The starting design is a helical minibinder of 66 residues that sits mainly against loops of the EfeO-type cupredoxin-like domain-containing protein from Polycladomyces. All structures and binding effects described here are computed, and none has been measured.

Target sequence: MKKGMTTLAIAMSLMLGLVGCAGGNQSQQSGKTSGQVIEISASNFQFKPNKIEIPANKDVTLKLKVANGMHSLEVPGLDVNLQGDGETAVVRAKPGTYPFFCNIPCGVGHAKMKGTIVAK

Starting binder sequence: DEAEEDFRQFQAGLREEWREERSRVSQRAFIRHMVRIIRRVRGPSFNERQVPRYERFVRDYVRANP

Here is the predicted structure of the unmutated complex.
Amino acid sequence: MKKGMTTLAIAMSLMLGLVGCAGGNQSQQSGKTSGQVIEISASNFQFKPNKIEIPANKDVTLKLKVANGMHSLEVPGLDVNLQGDGETAVVRAKPGTYPFFCNIPCGVGHAKMKGTIVAK
Amino acid sequence: DEAEEDFRQFQAGLREEWREERSRVSQRAFIRHMVRIIRRVRGPSFNERQVPRYERFVRDYVRANP
């Protein structure tokens, strides 16, 4: 059929499906970077650094490095959940304090694996 | 080796996590949450064949320790 299917409805559907989309920025397994890169090292049983200051309202790349064991980096307030060594997320945070933690039961010290990101 | 050590560490961590959470969440919700985590884990000594024993430990431990 050569009529091209008057795709106006497709465009409307696409717009509705994209409402609220900031797509792709934090859903990447790794590879994307934007702005300052902050590497956070996870080991049994701590993050280094565990207190991080970032610029508010600017792109920052969080990168997880797993030095030993099995660890993740979850930052609920920024919708970040990195599950392995080398994974990255690009975030843009409003001013505030954002707790982070490991969500894998990684050992007896697991409950101590937490920290904060302060956006200013 | 590293895979067995990772599993032993997971078991210890899970026992602590359930002890802390069992007054706040149901067994079913906790198990479902941990299974989602296990299925997403990436690591050099972790592979998909290990998933069943991690999931089995979660279910067995939580159900045995209400």

The binder's first helix runs along the target loop carrying P105, G107 and V108 and reaches H110 in a target helix. Its second helix lies against target N103, I104 and P105 and ends near Q83, where the following binder loop makes a backbone hydrogen bond. Target M70 is met by side chains from that loop and from the first and third helices. Each step changes the parent sequence, meaning the best design so far, and is compared with it.

Step 1 is F46V, in the binder loop after the second helix, where the phenylalanine rests against target M70. Binding after F46V is predicted to be weaker, and the parent sequence stays. The variant cannot be placed reliably on the target, so its contacts are unknown. Methionine packs well against aromatic rings, and valine is probably too short to take the ring's place.

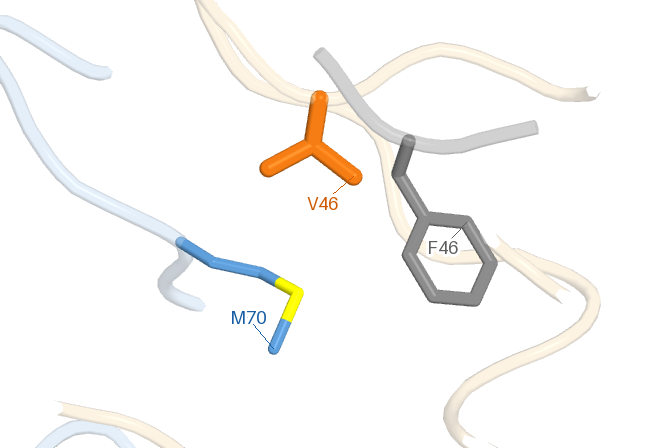
F46V beside target M70, with the old side chain in gray, the new one in orange and target residues in blue. Throughout, dashed lines are the polar contacts of just the one model drawn; the description keeps to bonds found in a majority of the models.

Step 2, L14W, replaces a first-helix leucine that lies against target P105. The computed outcome for engagement of the target is a loss, and the replacement is dropped. No dependable bound arrangement emerges. Binder F10 and M34 also contact this proline, which may leave too little room for an indole ring.

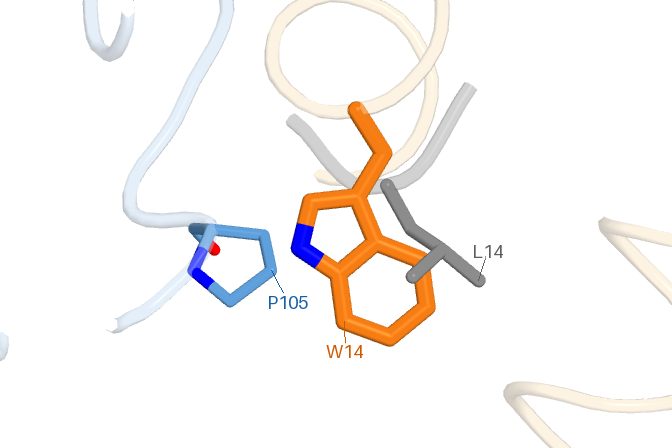
L14W near target P105, with the variant laid onto the earlier design's pose.

Step 3, G43F, changes a glycine in the binder loop that has no consistent contact with the target. The predicted verdict is improved binding, and the variant becomes the parent sequence. The new ring lies against target V66, M70, H71 and G84. It likely helps by covering a partly nonpolar surface that glycine, having no side chain, leaves unused.

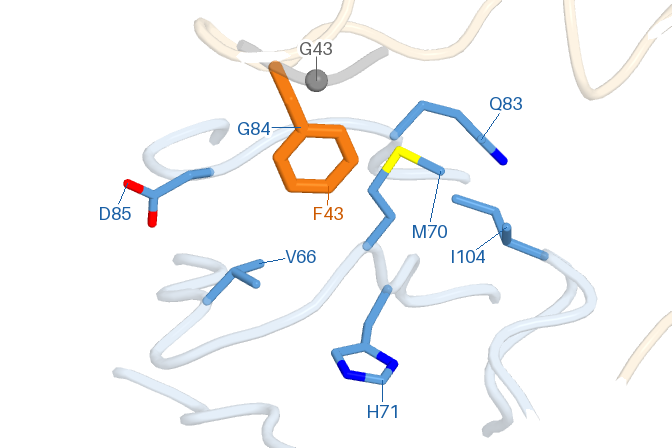
G43F among target V66, M70, H71, Q83, G84, D85 and I104.

Step 4, E17W, replaces the first-helix glutamate that hydrogen-bonds to target H110. Per the model, binding moves downward relative to the parent sequence, which is kept. The tryptophan touches target N103, P105 and H110, and binder E16 gains a contact with target V108, but the hydrogen bond to H110 is gone. Binder R42 also loses its backbone bond to target Q83, and binder Y54 leaves target M70. The bulky ring may shift the binder, gaining local packing at the expense of contacts elsewhere.

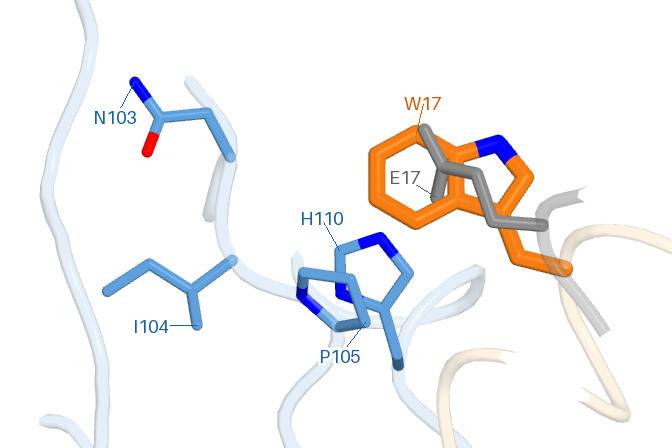
E17W with target N103, I104, P105 and H110.

Step 5 is I37F, in the second helix, where the isoleucine fits against target N103 and I104. Predicted binding after I37F is far weaker, and the change is discarded. The placement of the complex becomes uncertain. A plausible reading is that this space suits the compact shape of isoleucine and cannot take a broad, flat ring.

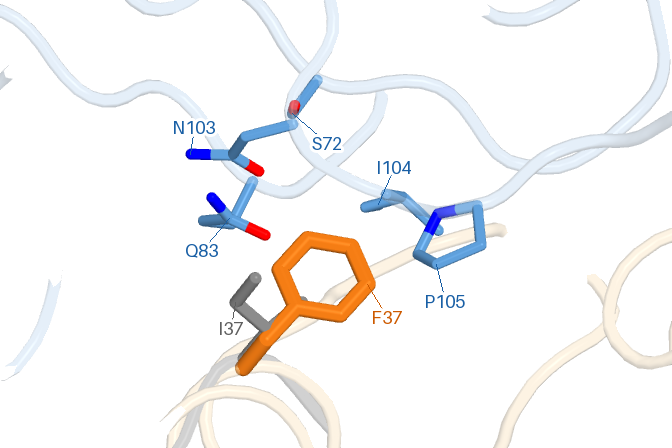
I37F near target S72, Q83, N103, I104 and P105, with the variant laid onto the earlier design's pose.

Step 6, E17R, puts arginine in place of the glutamate bonded to target H110. The modelled outcome for target engagement is a loss, so E17 remains. There is no trustworthy pose to inspect. Arginine and tryptophan differ greatly, but neither can accept a hydrogen bond through its side chain as a carboxylate does, which suggests that H110 prefers an acceptor here.

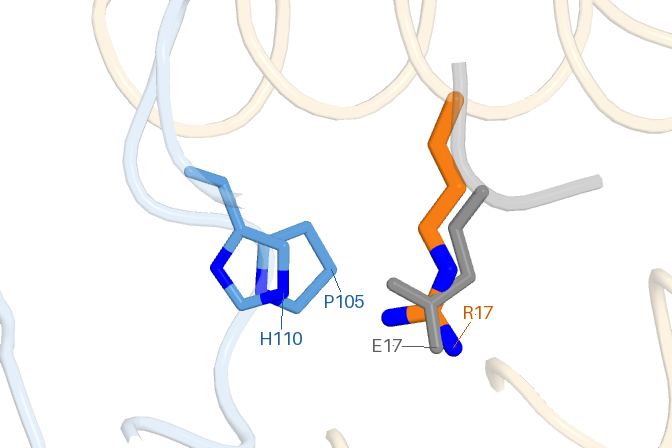
E17R with target P105 and H110.

Step 7, Q9M, changes a first-helix glutamine that lies against target G107 and shares a backbone hydrogen bond with it. The computed verdict is improved binding, and M9 joins F43 in the parent sequence. Methionine preserves both interactions with G107 and also reaches target F45. Similar in length to glutamine but nonpolar, it is probably a better partner for that aromatic ring, while the backbone bond needs no particular side chain.

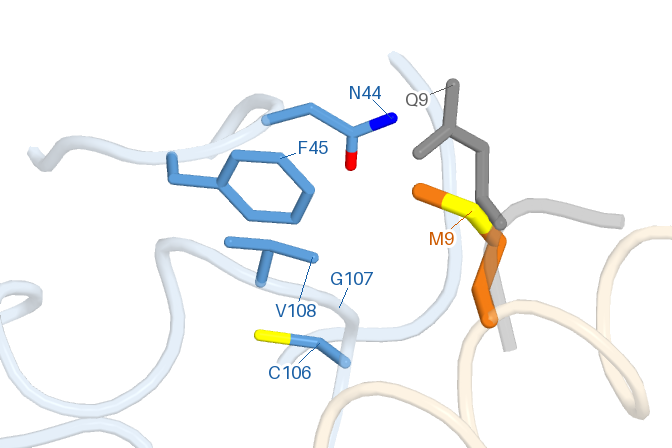
Q9M beside target N44, F45, C106, G107 and V108.

Step 8, I37L, exchanges the isoleucine against target N103 and I104 for its isomer. Per the model, binding moves sharply downward, and the parent sequence is retained. Leucine still touches N103 but no longer I104, and binder F43 loses the contacts with target Q83 and D85 that it makes in the parent sequence. Leucine branches one carbon farther from the backbone than isoleucine does. Together with I37F, this suggests that the site selects for shape as well as hydrophobicity.

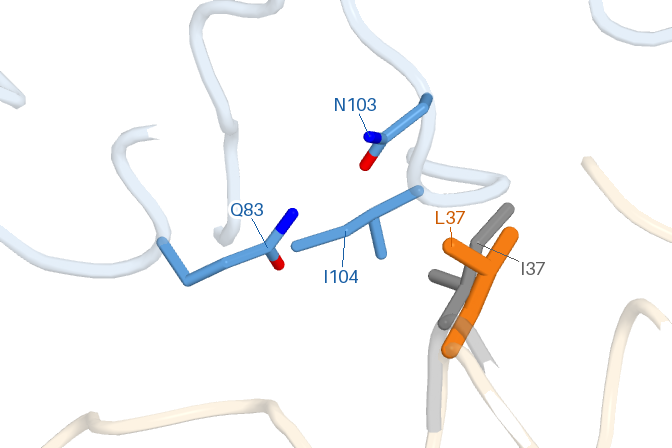
I37L with target Q83, N103 and I104.

Step 9, D6E, lengthens a first-helix aspartate that contacts target M70. Binding after D6E is expected to be weaker, and the replacement is set aside. Glutamate still reaches M70, but binder F43 again loses target Q83 and D85. Since the charge is the same, the extra methylene is the likely cause, perhaps by nudging the binder out of position.

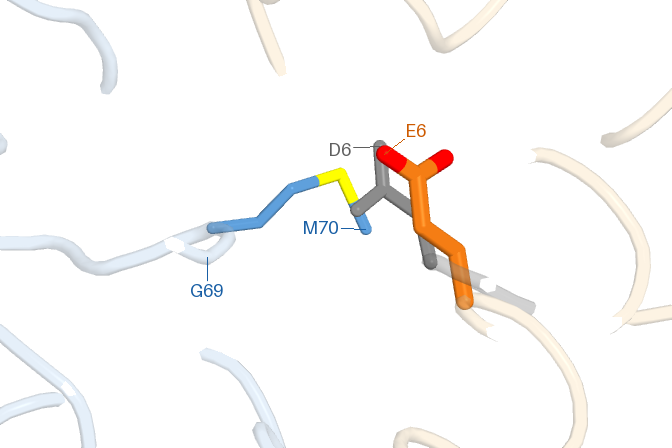
D6E next to target G69 and M70.

Step 10, Y54Q, replaces the third-helix tyrosine that leans on target M70. The predicted outcome for engagement of the target is a large loss, and Y54 stays. The variant finds no convincing position on the target. A flexible, polar amide probably cannot supply the flat surface that the ring offers to the methionine, and the ring may also support the binder's own fold.

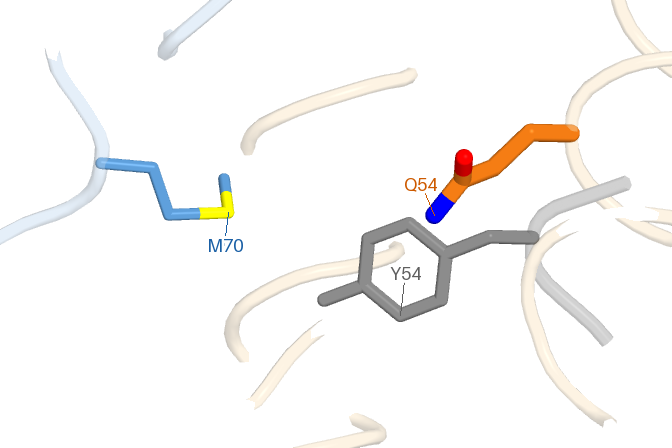
Y54Q beside target M70.

Step 11, D6A, shortens the aspartate in contact with target M70 to a methyl group. The modelled verdict is greatly reduced binding, so the parent sequence is unchanged. Alanine only grazes M70, and binder F43 loses target Q83 and D85. With both a longer and a shorter residue predicted to do worse, position 6 appears to favor a side chain of about the size of aspartate.

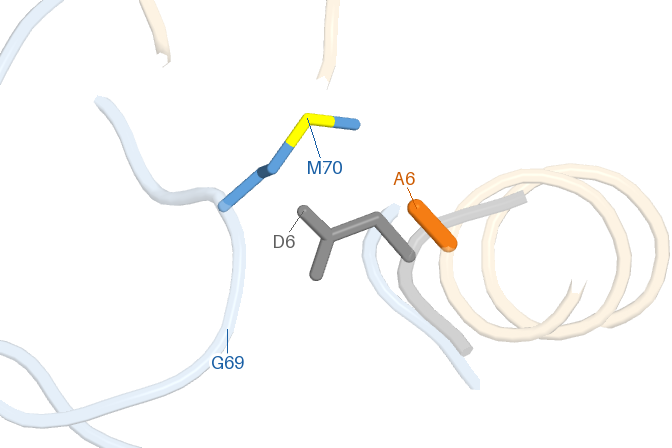
D6A next to target G69 and M70.

Step 12 is F10I, in the first helix, where the phenylalanine lies against target P105. Per the model, binding moves far downward, and the replacement is not kept. The bound geometry is too uncertain to interpret. Aromatic faces pair well with proline rings, and isoleucine, though hydrophobic, likely lacks the necessary reach and flatness.

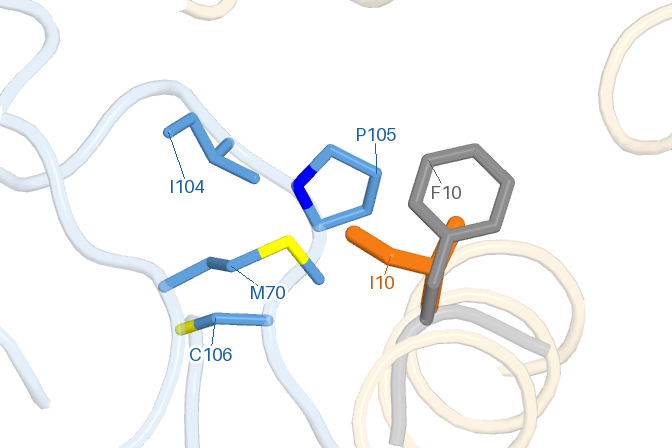
F10I among target M70, I104, P105 and C106.

Step 13, Y54W, enlarges the aromatic side chain resting on target M70. Computed binding after Y54W is weaker, and the tyrosine is retained. Tryptophan keeps the M70 contact, while binder F43 loses target D85. The predicted penalty is smaller than for glutamine, consistent with a position that needs a ring but fits tyrosine better than the larger indole.

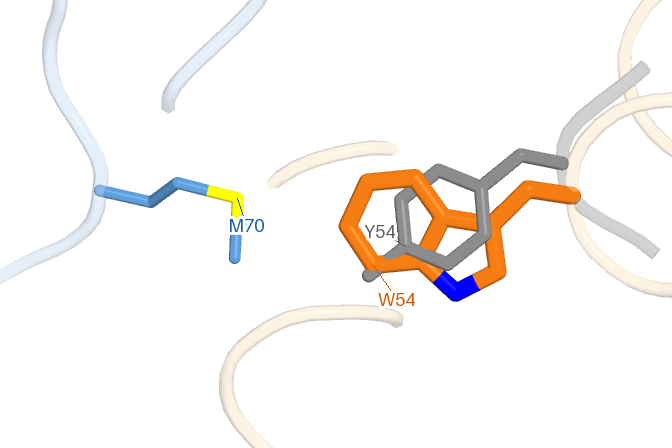
Y54W beside target M70.

Step 14, E20V, changes a first-helix glutamate that has no regular partner on the target. The predicted outcome for target engagement is a loss, and E20 remains. Valine finds no regular partner either, and binder F43 loses target Q83 and D85. Nothing at position 20 itself explains the result, although valine is generally less favorable than glutamate in a helix.

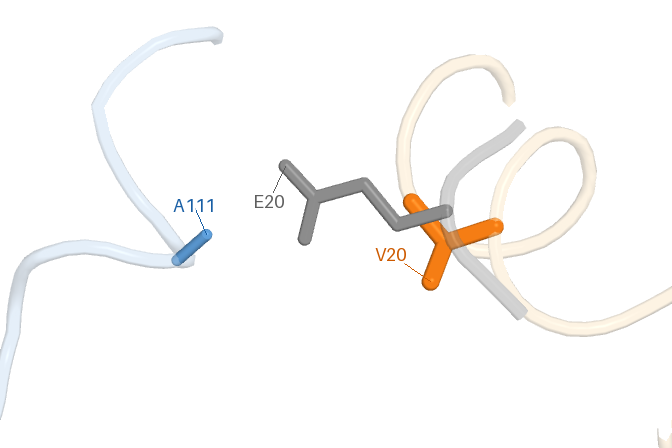
E20V near target A111.

Step 15, E21V, makes the same replacement at the next position, which also lacks a lasting target contact. The computed verdict is essentially unchanged binding, so the parent sequence stands. Binder V21 and E17 now both touch target I10, in a hydrophobic stretch near the target's N terminus that lies outside the main site. These added contacts bring no evident predicted benefit.

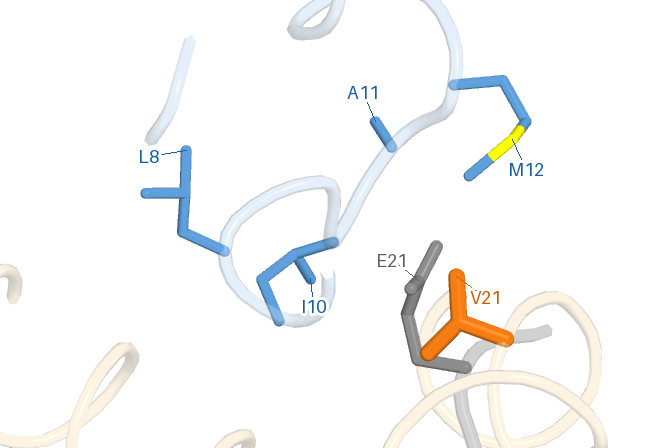
E21V with target L8, I10, A11 and M12.

Step 16, I37L+R40E, changes two second-helix residues, the isoleucine against target N103 and I104 and the arginine against target Q83. Per the model, binding moves steeply downward, and neither replacement is adopted. No reliable pose is obtained. I37L alone already carries a large predicted penalty and could account for this one, so the effect of reversing the charge at position 40 remains unknown.

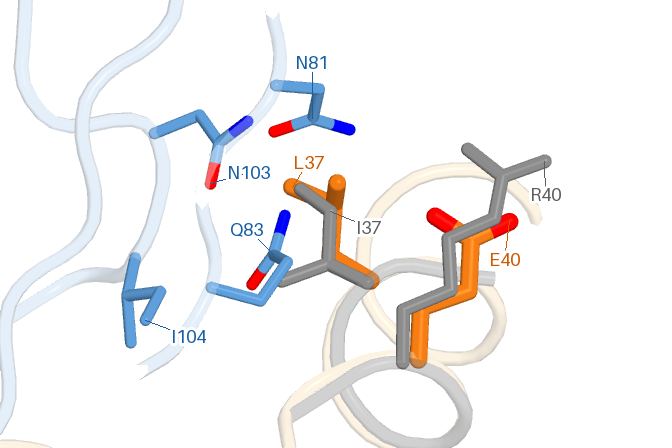
I37L+R40E with target N81, Q83, N103 and I104.

Step 17, V41I, adds a carbon to the valine that touches target I104 from the start of the binder loop. Binding after V41I is predicted to be stronger, and I41 enters the parent sequence. Isoleucine keeps I104 and extends to target M70. It probably fills a small gap between these nonpolar side chains while preserving valine's branching next to the backbone.

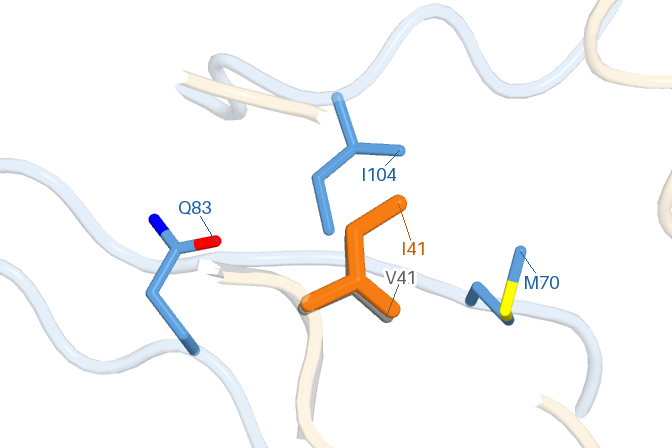
V41I with target M70, Q83 and I104.

Step 18, D6N+R40N, replaces the aspartate on target M70 and the arginine that, in the current parent sequence, only brushes target N81 and Q83. The modelled outcome for engagement of the target is an improvement, and both replacements are kept. N6 maintains the M70 contact, while N40 has just a marginal contact with Q83. Asparagine retains the size of aspartate without its charge, which fits the size preference inferred at position 6. The contacts reveal no clear gain, however, and neither replacement is tested alone, so the credit cannot be assigned to either.

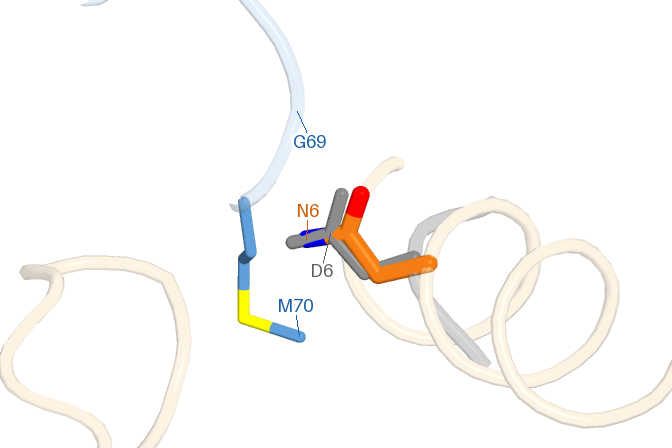
The D6N replacement next to target G69 and M70.

The best design overall carries D6N+Q9M+R40N+V41I+G43F. It is predicted to bind far better than the starting design, and its interface is modelled with confidence.

Final binder sequence: DEAEENFRMFQAGLREEWREERSRVSQRAFIRHMVRIIRNIRFPSFNERQVPRYERFVRDYVRANP

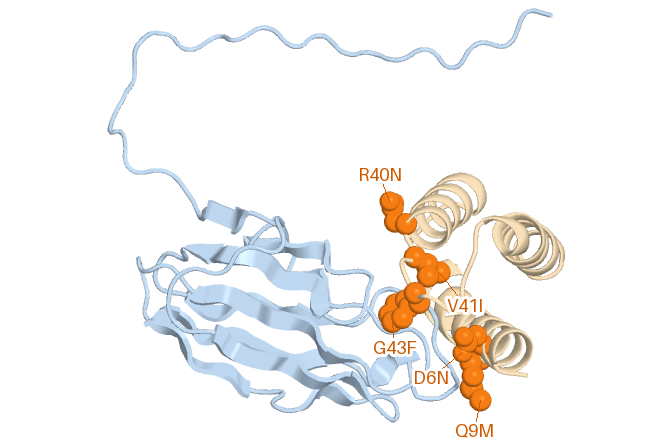
The whole final complex, with the target in pale blue, the binder in pale orange and the side chains that differ from the start as orange spheres.

For this target, the predictions favor close, largely nonpolar packing around M70 and the I104–P105 loop. M70 is best served by aromatic rings at binder F43, F46 and Y54, an isoleucine at 41 that also reaches I104, and a short polar residue at 6, which is asparagine in the best design. Binder F43 additionally spreads over target V66, Q83, G84 and D85. On the other loop, the favored partners are binder F10 and L14 against P105, alongside the untested M34, and binder I37 against N103 and I104. A methionine at binder position 9 extends the packing to target F45.

Polar contacts border these patches in the final model. Binder E17 hydrogen-bonds to target H110, and the predictions favor keeping this acceptor. Binder M9 and R42 make backbone bonds to target G107 and Q83. Binder E16 bonds to the backbone of target A111 and binder R42 forms a salt bridge with target E87, although neither binder residue is varied.

The predictions argue against removing the rings at binder positions 10, 46 and 54, placing tryptophan at 14, 17 or 54, or putting arginine at 17. They also disfavor reshaping I37, even to leucine, and making residue 6 longer or shorter. Valine at the peripheral positions 20 and 21 offers no predicted gain. The single replacements that improve predicted binding all add nonpolar contact within the main site while leaving these closely fitted residues in place.